Target, a cupin domain-containing protein from Pseudomonadota: MPTVLILDDRYPQGDDVFVAVRVFRLPTEVPGSTHDLKYSLAYVVDGVCVLRFGNEAGKGDHVHRGEAEEPYLFTLLDQLLADFWTAVDDWRK

Starting nanobody (VHH), numbered sequentially along the chain: QVQLVESGGGVVQPGRSLRLSCAASGFTFIFYATGWYRQAPGKQRELVASILGPFGTTNYADSVKGRFTISRDNSKNTMYLQMNSLKPEDTAVYYCAKIHSTGNGVTPDYWGQGTQVTVSS

All structures and binding effects here come from computation, not measurement.

## Mutant 1

Problem: Would the binder bind better or worse after G56R and N104I?

Solution: Worse, by prediction. Originally, the binder's G56 backbone hydrogen-bonds to target D78, while binder N104 only grazes target L73. The mutant cannot be placed reliably, and neither change can be blamed alone. The starting nanobody remains the working design.

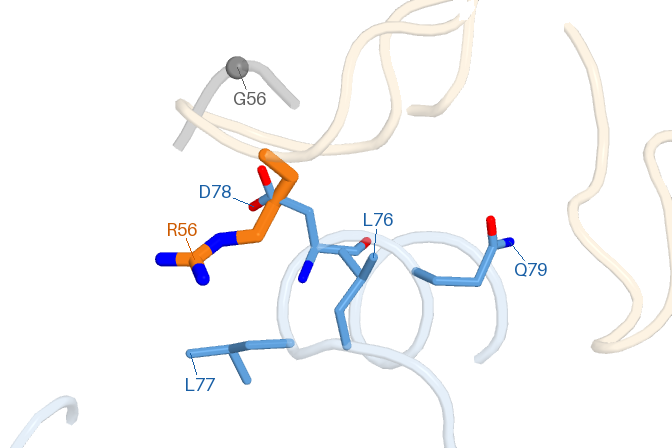
G56R is overlaid on the earlier pose near target L76, L77, D78 and Q79, with the old residue gray, the new orange and the target's blue. Only one of the repeated predictions is pictured each time, with dashes for its possible hydrogen bonds; a bond that most other predictions lack is treated as absent in the text.

## Mutant 2

Problem: What happens to binding if we go with Y32I?

Solution: Predicted binding weakens, so Y32 stays. This CDR1 tyrosine rests against target W85 and D89 and hydrogen-bonds to D89. The mutant's pose is uncertain, but isoleucine has neither a ring nor a hydroxyl to reproduce those contacts.

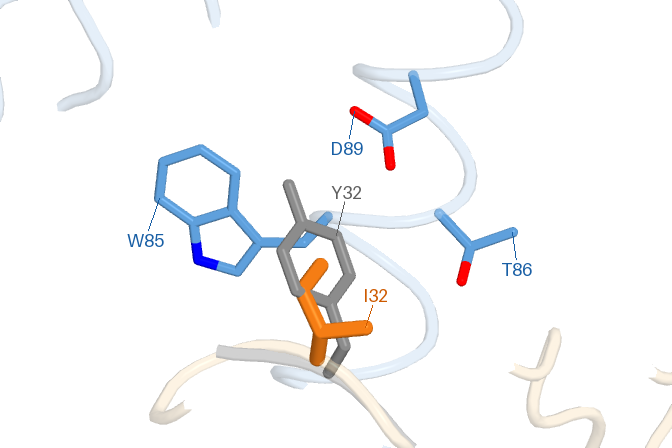
Y32I is shown with target W85, T86 and D89.

## Mutant 3

Problem: Tag the L52N mutant as better, worse or a tie.

Solution: Worse, as modelled, and it is dropped. In CDR2, L52 lies against target D78 and Q79. Asparagine yields no dependable pose, which suggests that this spot prefers a nonpolar side chain despite its polar neighbors.

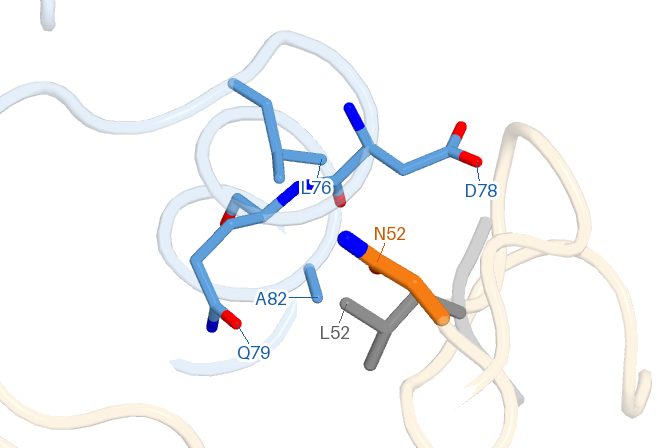
L52N is overlaid on the earlier pose beside target L76, D78, Q79 and A82.

## Mutant 4

Problem: Would the nanobody bind better or worse after Y32E?

Solution: Worse, the prediction says, so tyrosine is retained. No trustworthy pose emerges. Glutamate probably gives up the ring's packing against target W85 and brings a negative charge toward target D89, the tyrosine's hydrogen-bond partner.

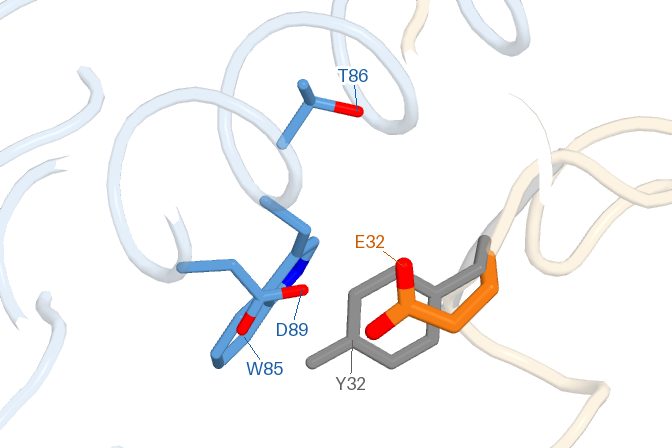
Y32E appears beside target W85, T86 and D89.

## Mutant 5

Problem: What happens to binding with P54F and T57S?

Solution: It is predicted to stay roughly unchanged, and neither CDR2 change is kept. Binder F54 retains proline's contact with target L81, reaches target L7 and adds a backbone hydrogen bond to target D78. Binder S57 preserves threonine's hydrogen bonds to D78 but loses its packing against target L76. The gains and the loss may cancel.

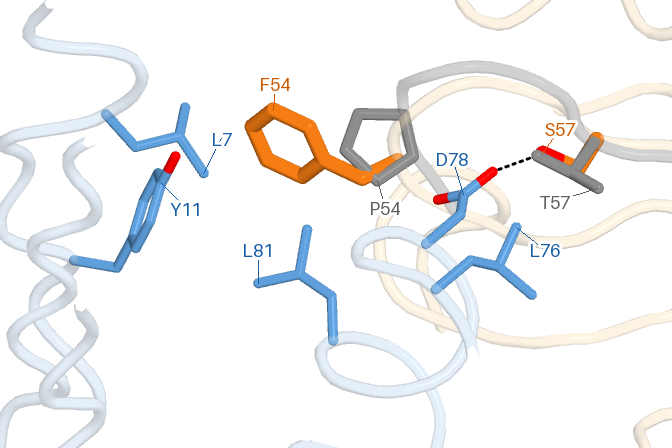
P54F and T57S are drawn with target L7, Y11, L76, D78 and L81.

## Mutant 6

Problem: Which tag fits H100R: better, worse or tie?

Solution: Better, by a large computed margin, and H100R enters the working design. In CDR3, histidine touches target T86 and D90 and hydrogen-bonds to D90. Arginine keeps the T86 contact and forms a salt bridge with D90, while binder F55 gains contact with target L81. Pairing a long, positively charged side chain with the acid likely explains the gain.

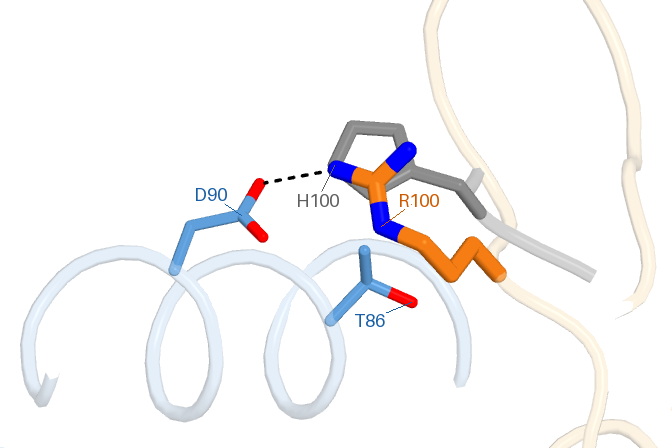
H100R is shown with target T86 and D90.

## Mutant 7

Problem: Would the working design bind better or worse after G53Y?

Solution: Worse, in the model, so G53 stays. This CDR2 glycine only brushes target D78, and tyrosine adds just a glancing contact with target L81. Meanwhile, binder F55 loses its packing against target I6, L7 and L81, suggesting that the added bulk disturbs the loop.

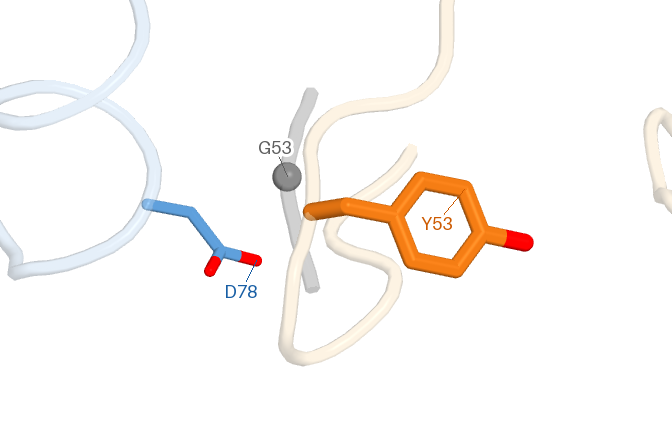
G53Y appears next to target D78.

## Mutant 8

Problem: What does G53N do to binding?

Solution: Predicted binding gets much weaker, and the change is discarded. Glycine hardly touches target D78, yet with asparagine the binder has no reliable placement. The loop may need glycine's small size or unusual backbone freedom.

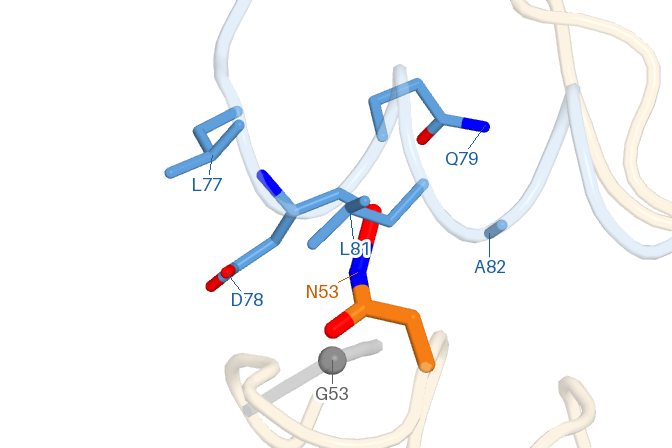
G53N is drawn with target L77, D78, Q79, L81 and A82.

## Mutant 9

Problem: Label F55W as better, worse or a tie.

Solution: Far worse, by prediction, so F55 remains. This CDR2 residue nestles against target I6, L7, L77, D78 and L81, and its backbone hydrogen-bonds to D78. Tryptophan gives no convincing pose and may be too large for this mostly hydrophobic patch.

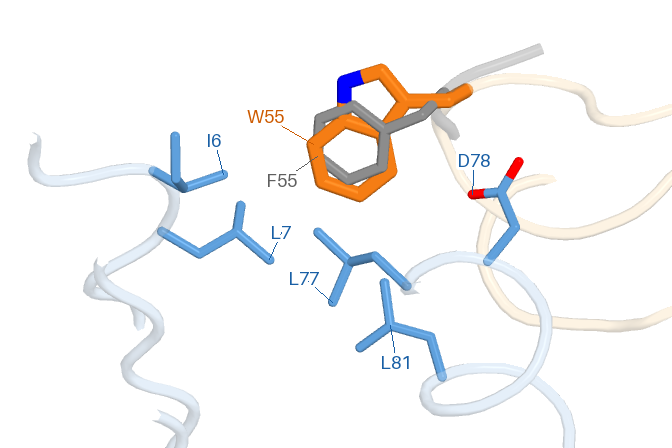
F55W is shown among target I6, L7, L77, D78 and L81.

## Mutant 10

Problem: Is binding better or worse after I99L?

Solution: Better, as computed, and I99L joins H100R in the working design. In CDR3, isoleucine only skims target T86, and leucine makes no lasting target contact. Elsewhere, binder T28 gains packing against target W85, and binder S101 against target D83 and T86. The benefit seems indirect, perhaps arising from how the loops settle.

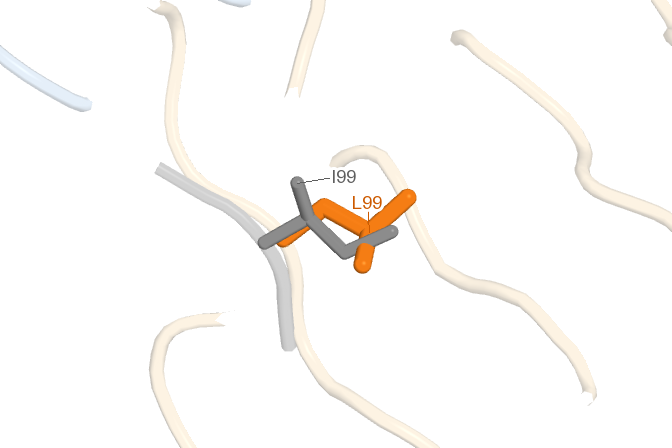
I99L is shown with no target residue near enough to draw.

## Mutant 11

Problem: What happens to binding if we choose F55G?

Solution: It is expected to fall sharply, so the change is rejected. Glycine keeps none of phenylalanine's steady contacts, and binder L52 and T57 lose their packing against target Q79 and L76, respectively. The ring probably anchors much of CDR2.

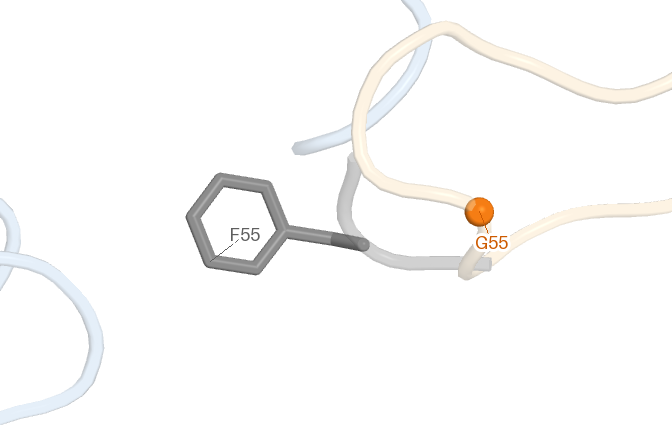
F55G is shown with the old binder overlaid on the new pose and no target residue close enough to draw.

## Mutant 12

Problem: Tag the mutant carrying T28Y and F55N: better, worse or tie?

Solution: Much worse, in the prediction, and neither change is kept. Binder Y28 loses threonine's contact with target W85. Binder N55 holds the backbone hydrogen bond to target D78 but none of the ring's packing. Binder F31, L52 and T57 also stop packing against target L81, Q79 and L76, respectively. Losing the ring could suffice, as F55G suggests, but each change's share is unknown.

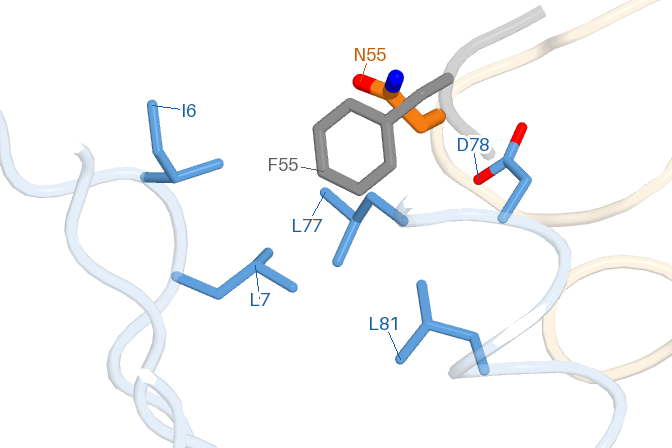
F55N appears with target I6, L7, L77, D78 and L81.

## Mutant 13

Problem: Would the binder do better or worse with L52F?

Solution: Worse, as modelled, so the working design stands. Like leucine, phenylalanine lies against target D78 and Q79. However, binder T28 loses contact with target W85, and binder F31 and F55 with target L81. The larger side chain may nudge the binder out of position.

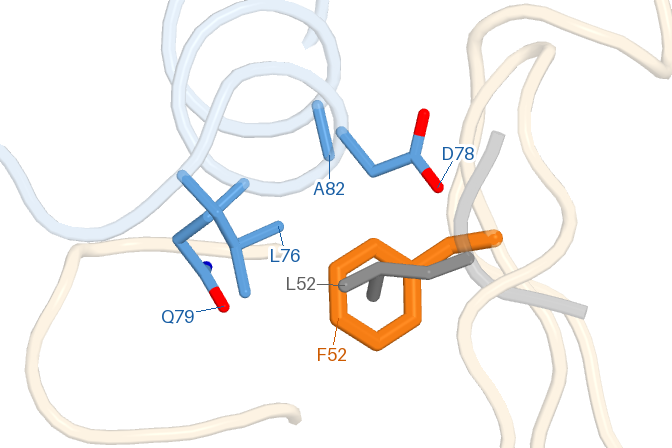
L52F is drawn beside target L76, D78, Q79 and A82.

## Mutant 14

Problem: How does binding respond to R100K?

Solution: It weakens in the prediction, so R100 stays. Arginine leans on target T86 and forms a salt bridge with target D90, despite the nearby positive charge of target K93. Lysine merely grazes T86. Charge alone seems insufficient without arginine's reach and broad hydrogen-bonding tip.

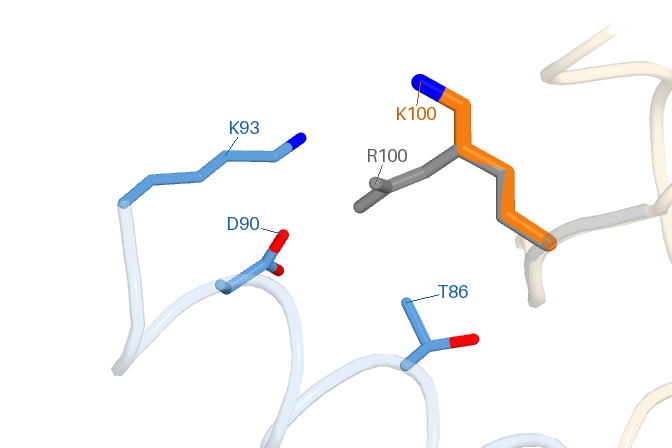
R100K is shown with target T86, D90 and K93.

## Mutant 15

Problem: Does R100P count as better, worse or a tie?

Solution: Far worse, by computation, and it is set aside. No reliable pose is found. Proline cannot replace arginine's salt bridge to target D90, and its rigid ring may also distort CDR3.

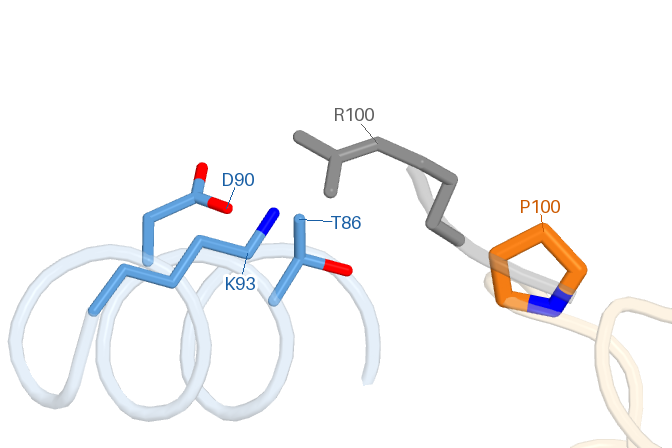
R100P appears near target T86, D90 and K93.

## Mutant 16

Problem: Would binding be better or worse after F29L and L52V?

Solution: Better, by prediction, and both enter the working design. Position 29 in CDR1 has no steady target contact before or after. Binder V52 keeps leucine's contact with target D78 but not Q79. Binder T28, F31 and F55 lose packing against target W85, L81 and I6, respectively. These contacts do not explain the gain, and neither change can take sole credit.

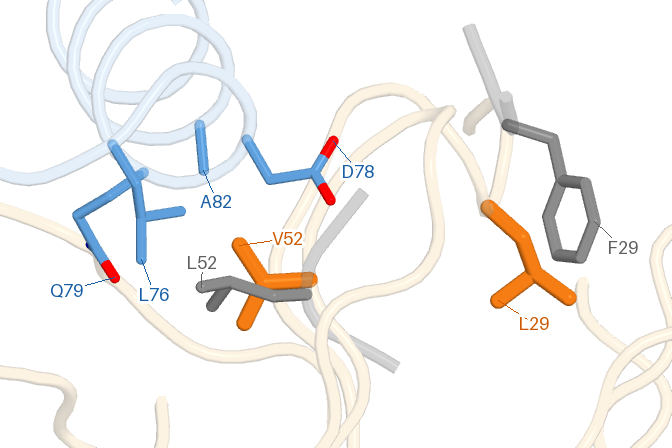
L52V and F29L are shown with target L76, D78, Q79 and A82.

## Mutant 17

Problem: What happens to binding if we go with F55R?

Solution: Modelled binding drops steeply, so phenylalanine is kept. In the working design it sits against target L7, L77 and D78, whereas the mutant cannot be placed with confidence. Even with acidic D78 nearby, a charged side chain probably suits those leucines poorly.

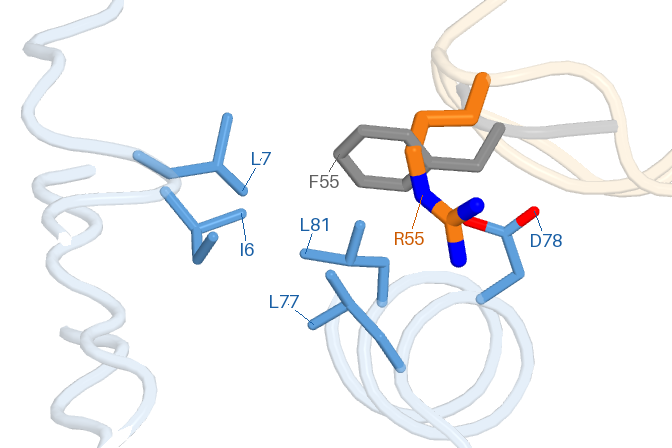
F55R is drawn among target I6, L7, L77, D78 and L81.

## Mutant 18

Problem: Tag G53R as better, worse or a tie.

Solution: Far worse, as predicted, and glycine stays. Its faint contact with target D78 gives way to an uncertain pose. As with tyrosine and asparagine, the loop seems unable to accommodate the added side chain.

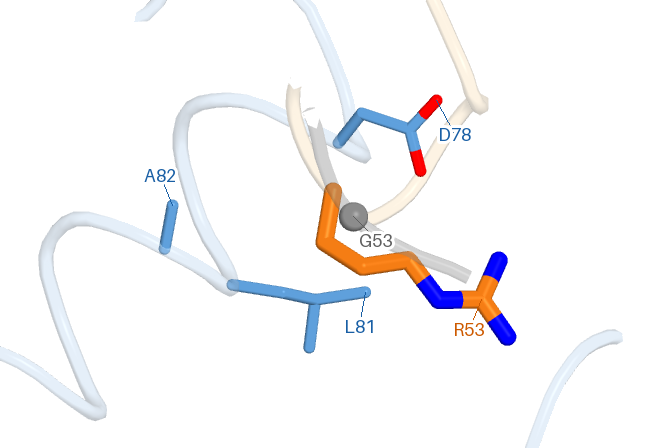
G53R is overlaid on the earlier pose near target D78, L81 and A82.

## Mutant 19

Problem: Would the binder bind better or worse after F31Y and G103F?

Solution: Much worse, in the model, and neither change is adopted. In CDR1, Y31 keeps phenylalanine's contacts with target Y11 and W85. In CDR3, F103 touches target Y72 but loses glycine's backbone hydrogen bond to target D83. That loss may matter, although a cost from the new hydroxyl on binder Y31 cannot be excluded.

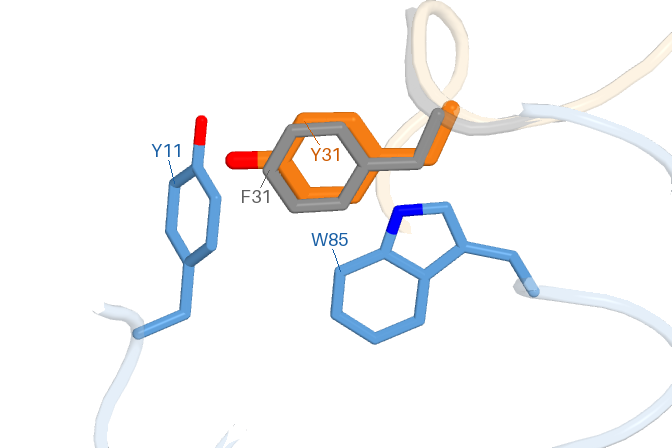
F31Y is shown with target Y11 and W85.

## What this target wants

The best design carries F29L, L52V, I99L and H100R, and is predicted to bind far better than the start: QVQLVESGGGVVQPGRSLRLSCAASGFTLIFYATGWYRQAPGKQRELVASIVGPFGTTNYADSVKGRFTISRDNSKNTMYLQMNSLKPEDTAVYYCAKLRSTGNGVTPDYWGQGTQVTVSS

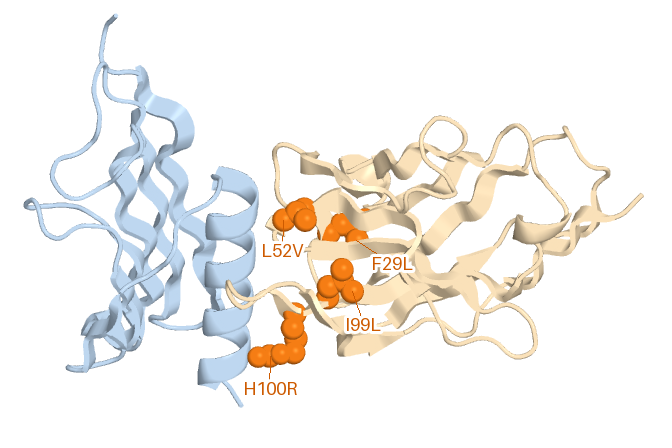
The whole final complex shows the target in pale blue and the binder in pale orange, with side chains that differ from the start as orange spheres.

The predictions favor a binder that combines snug hydrophobic packing with polar partners for the target's aspartates. In CDR2, F55 covers target L7 and L77, P54 meets target L81, and F55, G56 and T57 hydrogen-bond to target D78. A modest aliphatic side chain suits binder position 52, though valine is tested only alongside F29L. In CDR1, aromatic F31 and Y32 meet target W85, and Y32 hydrogen-bonds to target D89.

In CDR3, the predictions favor arginine at 100 for a salt bridge to target D90, and leucine at 99, apparently as indirect support. Binder K98 pairs with target D89, while S101 and the backbones of T102 and G103 in the same loop hydrogen-bond to target D83.

On the binder, the predictions argue against adding a side chain at 53, replacing F55 with something larger, tiny, polar or charged, and putting asparagine or phenylalanine at 52. They also disfavor trading Y32 for isoleucine or glutamate, or R100 for proline or even lysine.